# Substitutions in a minibinder against a bacterial response regulator receiver domain

The target was a bacterial protein containing a response regulator receiver domain. Its binding site spanned a partly hydrophobic helical surface and the adjoining loops, which carried acidic and basic side chains.

Target sequence: MASVLVVDDEFGITEVLDALLTDAGHHVRRAINGRQALELVHEQRPDLILLDMMMPIMDGPTTLKAIRSDPQSASTPVILMSSLPPDKVVKMVDQAFESILTKPFRAKDAIEAINTALTGSA

Starting minibinder, 64 residues: SKRMRDIIKKAGPTLLMFDSAIEDFREAGKTKTAENLFNSKLIFIPMVPKRKAQIAREEAAANQ

This is the structural model for those sequences.
């Protein structure tokens, strides 16, 4: 069981991920933009963050930079989510992340990426 | 139009993820979870026009 923060402004994505992750035994929190995500991280550091690239107010690249800049969350595993090809996503960020989930993705791909991020970083 | 196809294109991937997850839960015998997710899909569908309008407004503001 892990604490997972899902950051995505689209209701449908967060509903699907909440169902998948809760079924897998994880505790899920949800944020609709980077600003809200940082507030939740400061309240309680998650074990893993799923971070959408394109959000209003504060986008994914800006949010990742902020996460890495704060010593309390600097090492928290982050999986990026995007509809863009991975080779484009990699060019949008300068900070470390575990992997990229390309939308649309299957439940098994999401769960596998999450399990790898939670165990591979050890 | 191209803009309309783009709006539909963004909603399509999310609908595919709903349907795929619902099917997976049903195949696993997790009927209650599948039903809850199907109800979430029904809530999501009417949000799509409002979501597209909000995105269009944000993109227009960013380009000004």
């Amino acid at each position: 069981m892990a604490s997972v923060l899902v950051v995505d402004d689209e209701f449908g994505i967060t509903e699907v991920l909440d169902a998948l992750l809760t079924d897998a035994g994880h505790h899920v929190r949800r944020a609709i933009n980077g600003r809200q995500a940082l507030e939740l991280v400061h309240e309680q550091r998650p074990d893993l963050i799923l971070l959408d690239m394109m959000m209003p107010i504060m986008d994914g690249p800006t949010t990742l930079k902020a996460i890495r800049s704060d010593p309390q969350s600097a090492s928290t595993p982050v999986i990026l989510m995007s509809s863009l090809p991975p080779d484009k996503v990699v060019k949008m960020v300068d900070q470390a992340f575990e992997s990229i989930l390309t939308k649309p993705f299957r439940a098994k791909d999401a769960i596998e990426a999450i399990n790898t991020a939670l165990t591979g970083s050890a | 139009s191209k803009r309309m196809r783009d709006i539909i294109k963004k909603a399509g991937p999310t609908l595919l993820m709903f349907d795929s997850a619902i099917e997976d839960f049903r195949e696993a015998g997790k009927t209650k979870t599948a039903e809850n997710l199907f109800n979430s899909k029904l809530i999501f569908i009417p949000m799509v026009p409002k979501r597209k309008a909000q995105i269009a407004r944000e993109e227009a503001a960013a380009n000004q």

The binder met this site with two helices and the loop between them. Each round applied substitutions to the running best, initially the starting design, and was compared with it. All structures and effects on binding came from computation rather than experiment.

## The helical face of the target

Round 1 introduced K10L/D24F and left predicted binding essentially unchanged. Binder Asp24 had only grazed target Arg106 and Ala107, whereas Phe24 rested against Leu20, Ala107 and Ile111, a nonpolar patch suited to an aromatic ring. Binder Leu10 lost the lysine's marginal contact with target Glu10. The contacts did not explain why the added packing brought no net gain, and neither substitution was kept.

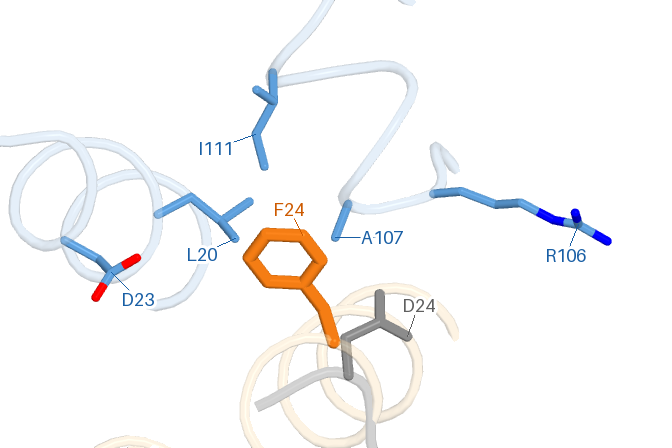
D24F beside target Leu20, Arg106, Ala107 and Ile111, with the old side chain in gray, the new one in orange and target residues in blue. Dashes in these pictures mark polar contacts in a single prediction; the text goes by what most predictions agree on, which may be fewer bonds.

In round 2, F25Y/S40A reduced predicted binding. On the binder's first helix, Tyr25 stayed against target Leu20 and Asp23 but no longer met Ala19. On the second, Ala40 still touched target Glu15 but lacked the hydroxyl through which serine had hydrogen bonded to it. Either loss could have outweighed a new hydrogen bond between binder Thr33 and target Asp23.

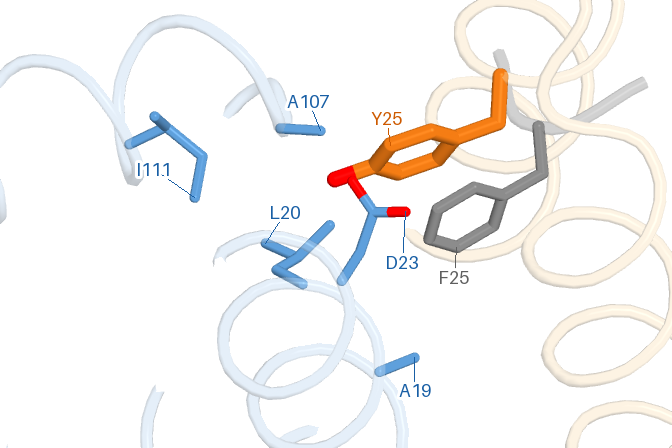
F25Y with target Ala19, Leu20 and Asp23.

Round 3 tested F18N/F44K, and computed binding went down sharply. Binder Phe18, on the first helix, had covered target Gly12, Glu15 and Val16, while Phe44, on the second, had covered target Glu10, Phe11 and Gly12. The variant could not be placed reliably on the target. Exchanging both rings for polar side chains probably removed a shared hydrophobic center.

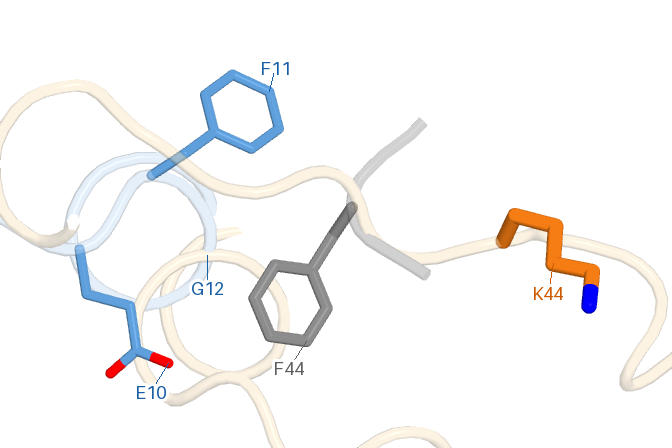
F44K overlaid on the earlier design's pose, with target Glu10, Phe11 and Gly12.

The F44V/R51K variant of round 4 was a much poorer predicted binder, with no dependable bound model. Binder Arg51 had only brushed target Asp9 and Glu10, and lysine preserved its charge. The likelier cause was therefore binder Val44, hydrophobic but perhaps too short to span target Glu10, Phe11 and Gly12. The starting design remained the running best.

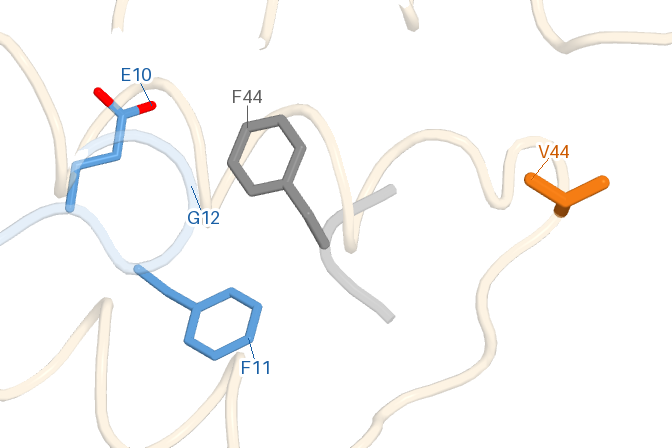
F44V superimposed on the earlier design's pose, near target Glu10, Phe11 and Gly12.

## The target's Pro104 loop and acidic edge

With P13D/L16I in round 5, predicted binding improved greatly, and the variant became the running best. Binder Pro13 and Leu16 had both leaned on target Pro104 from the first helix. Their replacements did the same, and Asp13 also reached target Lys103 and hydrogen bonded to Ser83. In this design, binder Lys10 formed salt bridges with target Asp8, Asp9 and Asp52. A carboxylate plausibly suited the nearby target lysine, and removing a proline may have favored the helix, although neither substitution was tested alone.

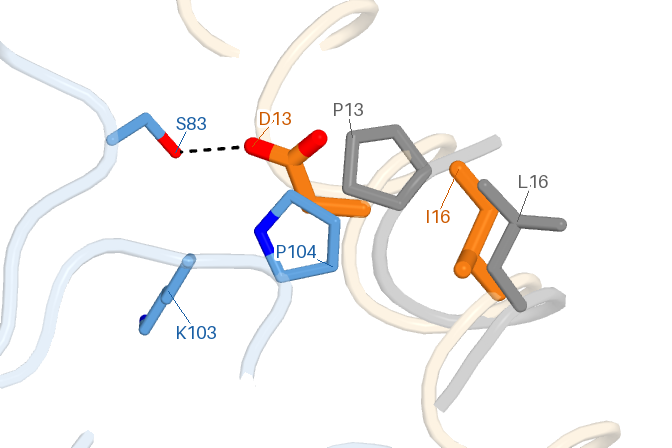
P13D/L16I with target Ser83, Lys103 and Pro104.

Round 6 brought I16T/S40V, and computed binding fell. Binder Thr16 still touched target Pro104, though with less nonpolar surface to offer. Binder Val40 lay against target Phe11 and Glu15 but could not hydrogen bond to the glutamate, and the hydrogen bond from binder Ser20 to target Arg106 also disappeared. Together with round 2, this suggested a role for the hydroxyl of binder Ser40.

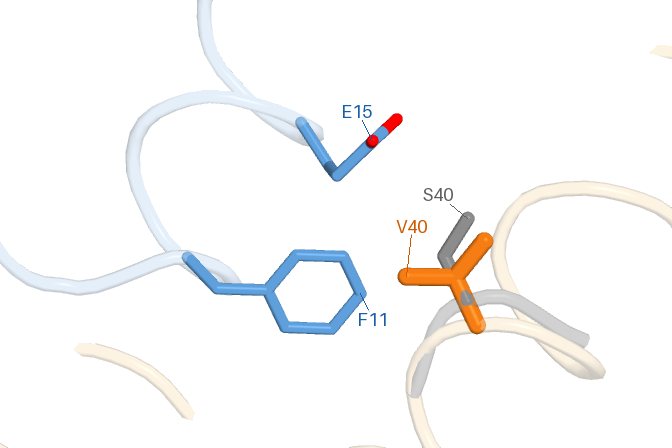
S40V beside target Phe11 and Glu15.

Round 7 combined K10L/D13E/K30R/A53E and gave a poorer predicted binder. Binder Leu10 surrendered the salt bridges to target Asp8, Asp9 and Asp52, keeping only a contact with Glu10. The longer Glu13 retained the hydrogen bond to target Ser83 but left Lys103. In the binder's loop, Arg30 preserved the salt bridge to target Asp23, while position 53 stayed off the interface. The changes at positions 10 and 13 seemed the likelier causes but could not be separated.

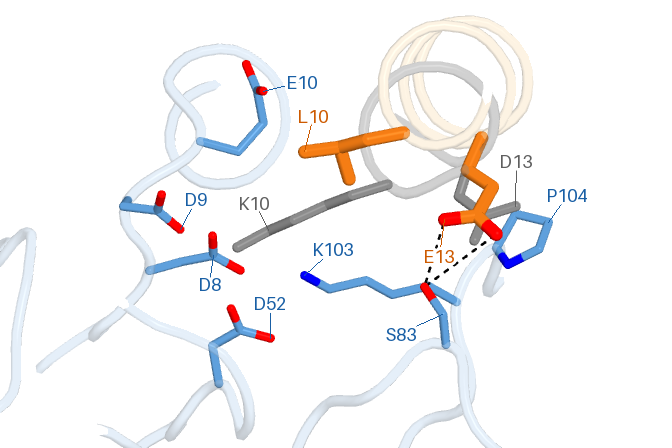
K10L/D13E with target Asp8, Asp9, Glu10, Asp52, Ser83, Lys103 and Pro104.

## The surface around target Gly12 and Val16

In round 8, F18A/F25I reduced predicted binding severely, and no reliable complex emerged. Alanine presumably could not replace the ring of binder Phe18 over target Gly12, Glu15 and Val16. Isoleucine may also have fitted poorly where binder Phe25 had covered target Ala19, Leu20 and Asp23.

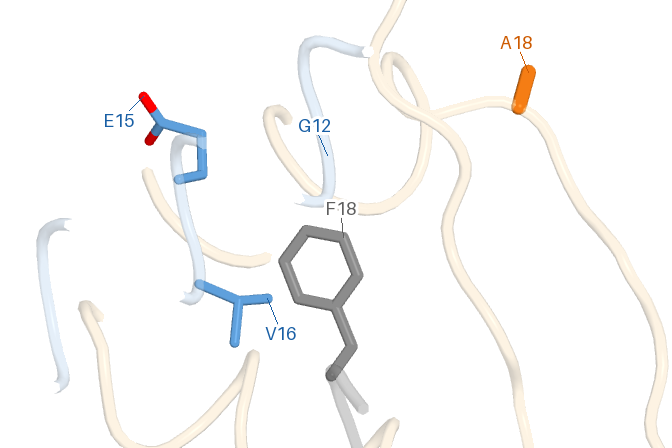
F18A overlaid on the earlier design's pose, with target Gly12, Glu15 and Val16.

After L37S/F44L in round 9, computed binding dropped steeply, and the binder's placement became uncertain. Binder Leu37 had rested on target Val16 and Ala19, nonpolar partners ill suited to a small polar serine. Leucine at position 44 remained hydrophobic but lacked the flat ring that had lain across target Glu10, Phe11 and Gly12. Either change could have loosened the second helix.

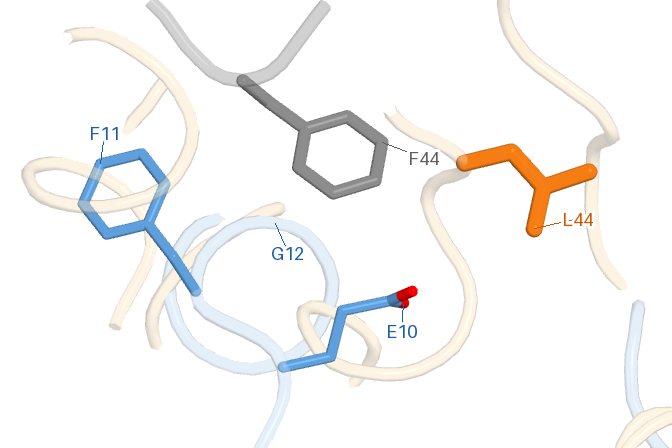
F44L superimposed on the earlier design's pose, beside target Glu10, Phe11 and Gly12.

Round 10 tested K10R/F18M, with little change in predicted binding, and the round 5 design remained the running best. Binder Arg10 formed salt bridges with target Asp9 and Glu10 in place of the lysine's broader network. Binder Met18 kept target Gly12 and Val16 covered, while binder Leu37 took up the contact with Glu15. A sizable nonaromatic hydrophobe thus appeared adequate at position 18. The hydrogen bond from binder Asp13 to target Ser83 vanished without evident net cost.

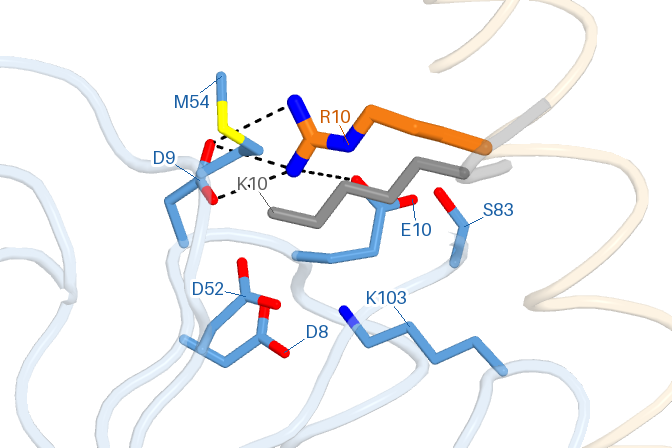
K10R with target Asp8, Asp9, Glu10, Asp52 and Met54.

The T14E/F44N variant of round 11 was a poorer predicted binder. Binder Thr14 had hydrogen bonded to target Glu10, whereas Glu14 put a like charge beside it while still touching Gly12 and Ile13. Binder Asn44 merely skimmed target Phe11, Gly12 and Glu15. Charge repulsion and lost ring packing were both plausible causes.

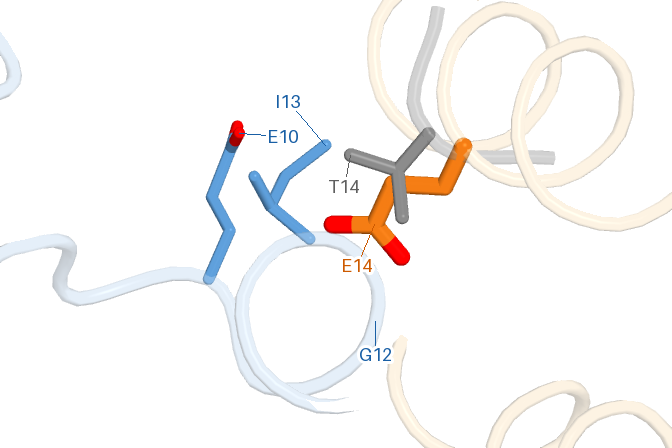
T14E near target Glu10, Gly12 and Ile13.

## The flanks at target Ala107 and Glu10

Round 12 introduced I7Y/F18L/S20D/D24F, and computed binding went up, so all four were carried forward. Binder Ser20 had hydrogen bonded to target Arg106; Asp20 formed a salt bridge with it and a hydrogen bond to the backbone of target Ala107. Binder Phe24 exchanged the aspartate's salt bridge to Arg106 for packing against target Leu20, Ala107 and Ile111. Binder Leu18 retained only target Val16, and Tyr7 made a faint new contact with target Glu10. D24F had brought no net gain in round 1, so it may have benefited here from Asp20 taking over the arginine, but no variant isolated this.

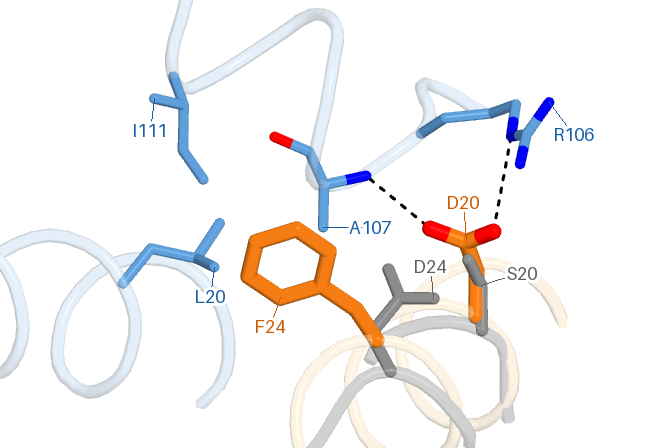
S20D/D24F with target Leu20, Arg106, Ala107 and Ile111.

In round 13, K10L/F44Y improved predicted binding and produced a new running best. Binder Tyr44 preserved the ring's contacts with target Glu10 and Phe11, reached Gly12 and added a hydrogen bond to Glu10. Binder Leu10 still touched target Glu10, giving up salt bridges to Asp9 and Asp52 but also removing a positive charge near target Lys103. Because K10L had now accompanied unchanged, reduced and improved predictions, the tyrosine hydroxyl was the more plausible, though unproven, source of the gain.

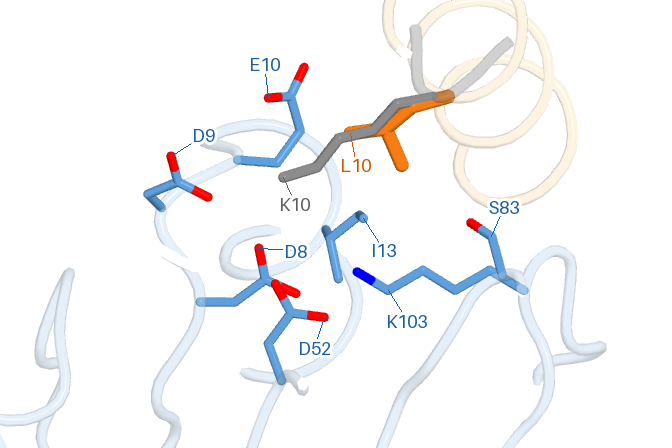
K10L beside target Asp9, Glu10, Asp52 and Lys103.

Round 14 applied L18A/Y44F and yielded a far poorer predicted binder that could not be positioned with confidence. Binder Phe44 lacked the hydroxyl that had bonded to target Glu10, but phenylalanine had served in earlier designs. Shortening binder Leu18, which had covered target Val16, was therefore the likelier cause, in keeping with round 8.

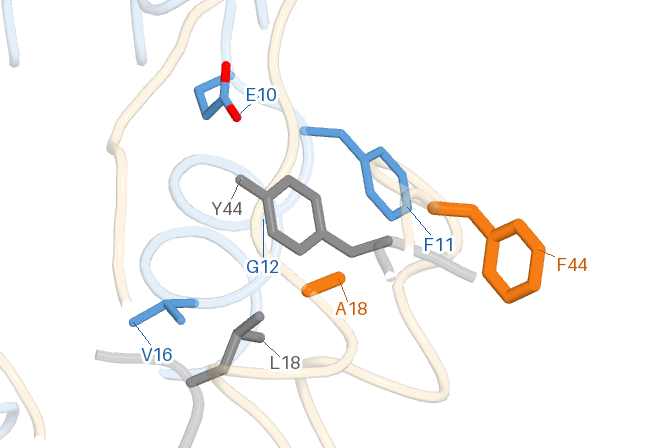
L18A/Y44F overlaid on the earlier design's pose, with target Glu10, Phe11, Gly12 and Val16.

## Along the binder's two helices

With N36D/P46K in round 15, computed binding stayed about level, and the pair was not retained. Both positions lay on the binder's second helix and made no lasting target contact before or after, which probably explained their tolerance of added charge.

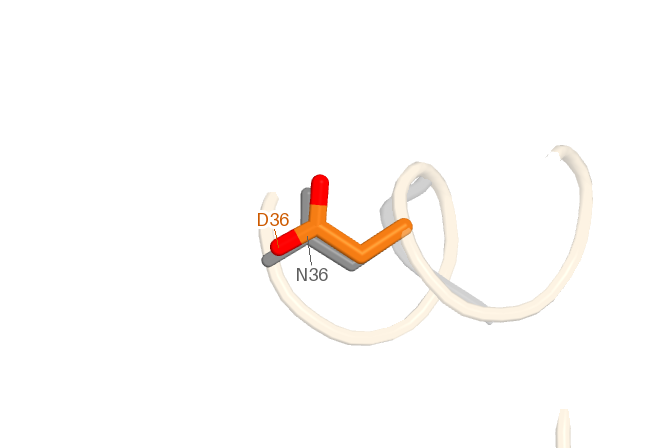
N36D, with no target residue near enough to be drawn.

Round 16 tested T14F/F24V, and predicted binding was greatly reduced. Binder Thr14 had fitted against target Gly12 and Ile13, but the bulky Phe14 met only Gly12. Binder Val24 touched target Ala107 and fell short of Leu20 and Ile111. On the second helix, binder Ser40 and Ile43 parted from target Glu15 and Phe11, respectively. Crowding at position 14, underfilling at position 24 or both may have shifted the binder.

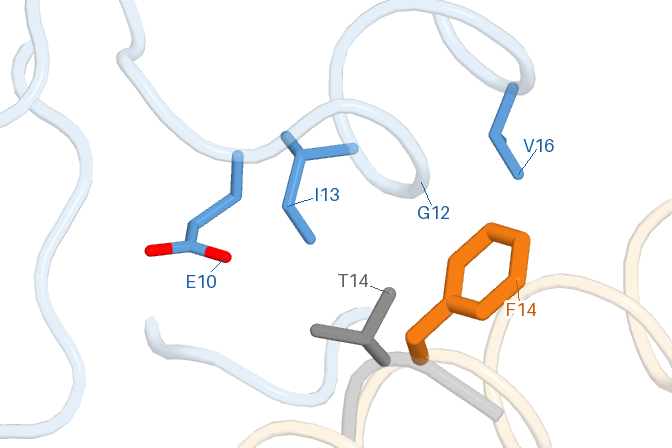
T14F with target Glu10, Gly12, Ile13 and Val16.

## The whole interface

The best design overall came from round 13. It carried I7Y/K10L/P13D/L16I/F18L/S20D/D24F/F44Y and was a far better predicted binder than the start, with a confidently modelled interface.

Final sequence: SKRMRDYIKLAGDTLIMLDDAIEFFREAGKTKTAENLFNSKLIYIPMVPKRKAQIAREEAAANQ

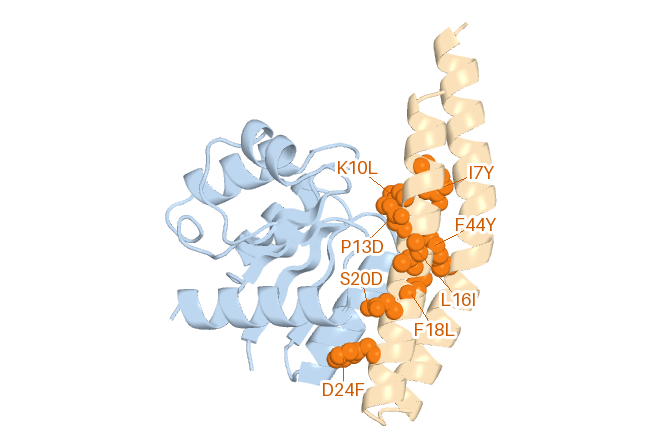
The final complex, with the target in pale blue, the binder in pale orange and side chains differing from the start as orange spheres.

The predictions favored broad hydrophobic cover of the target's helical face, although every substitution was judged in combination. Binder position 18 suited a substantial nonpolar side chain (leucine, methionine or phenylalanine) over target Val16. Position 44 suited an aromatic ring over target Phe11 and Gly12, with tyrosine adding a hydrogen bond to Glu10. Binder Met17, Phe24, Phe25 and Leu37 extended this cover across target Ile13, Ala19, Leu20, Phe105 and Ile111.

Around that center, the favored designs placed binder Asp13 and Ile16 against target Pro104, Asp20 beside target Arg106 and Ala107, the Ser40 hydroxyl at target Glu15, and Lys30 at target Asp23. The predictions disfavored variants with small or polar residues at binder positions 18 and 37, nonaromatic residues at 44, valine at 24, a bulky or acidic replacement for Thr14, or no hydroxyl at 40.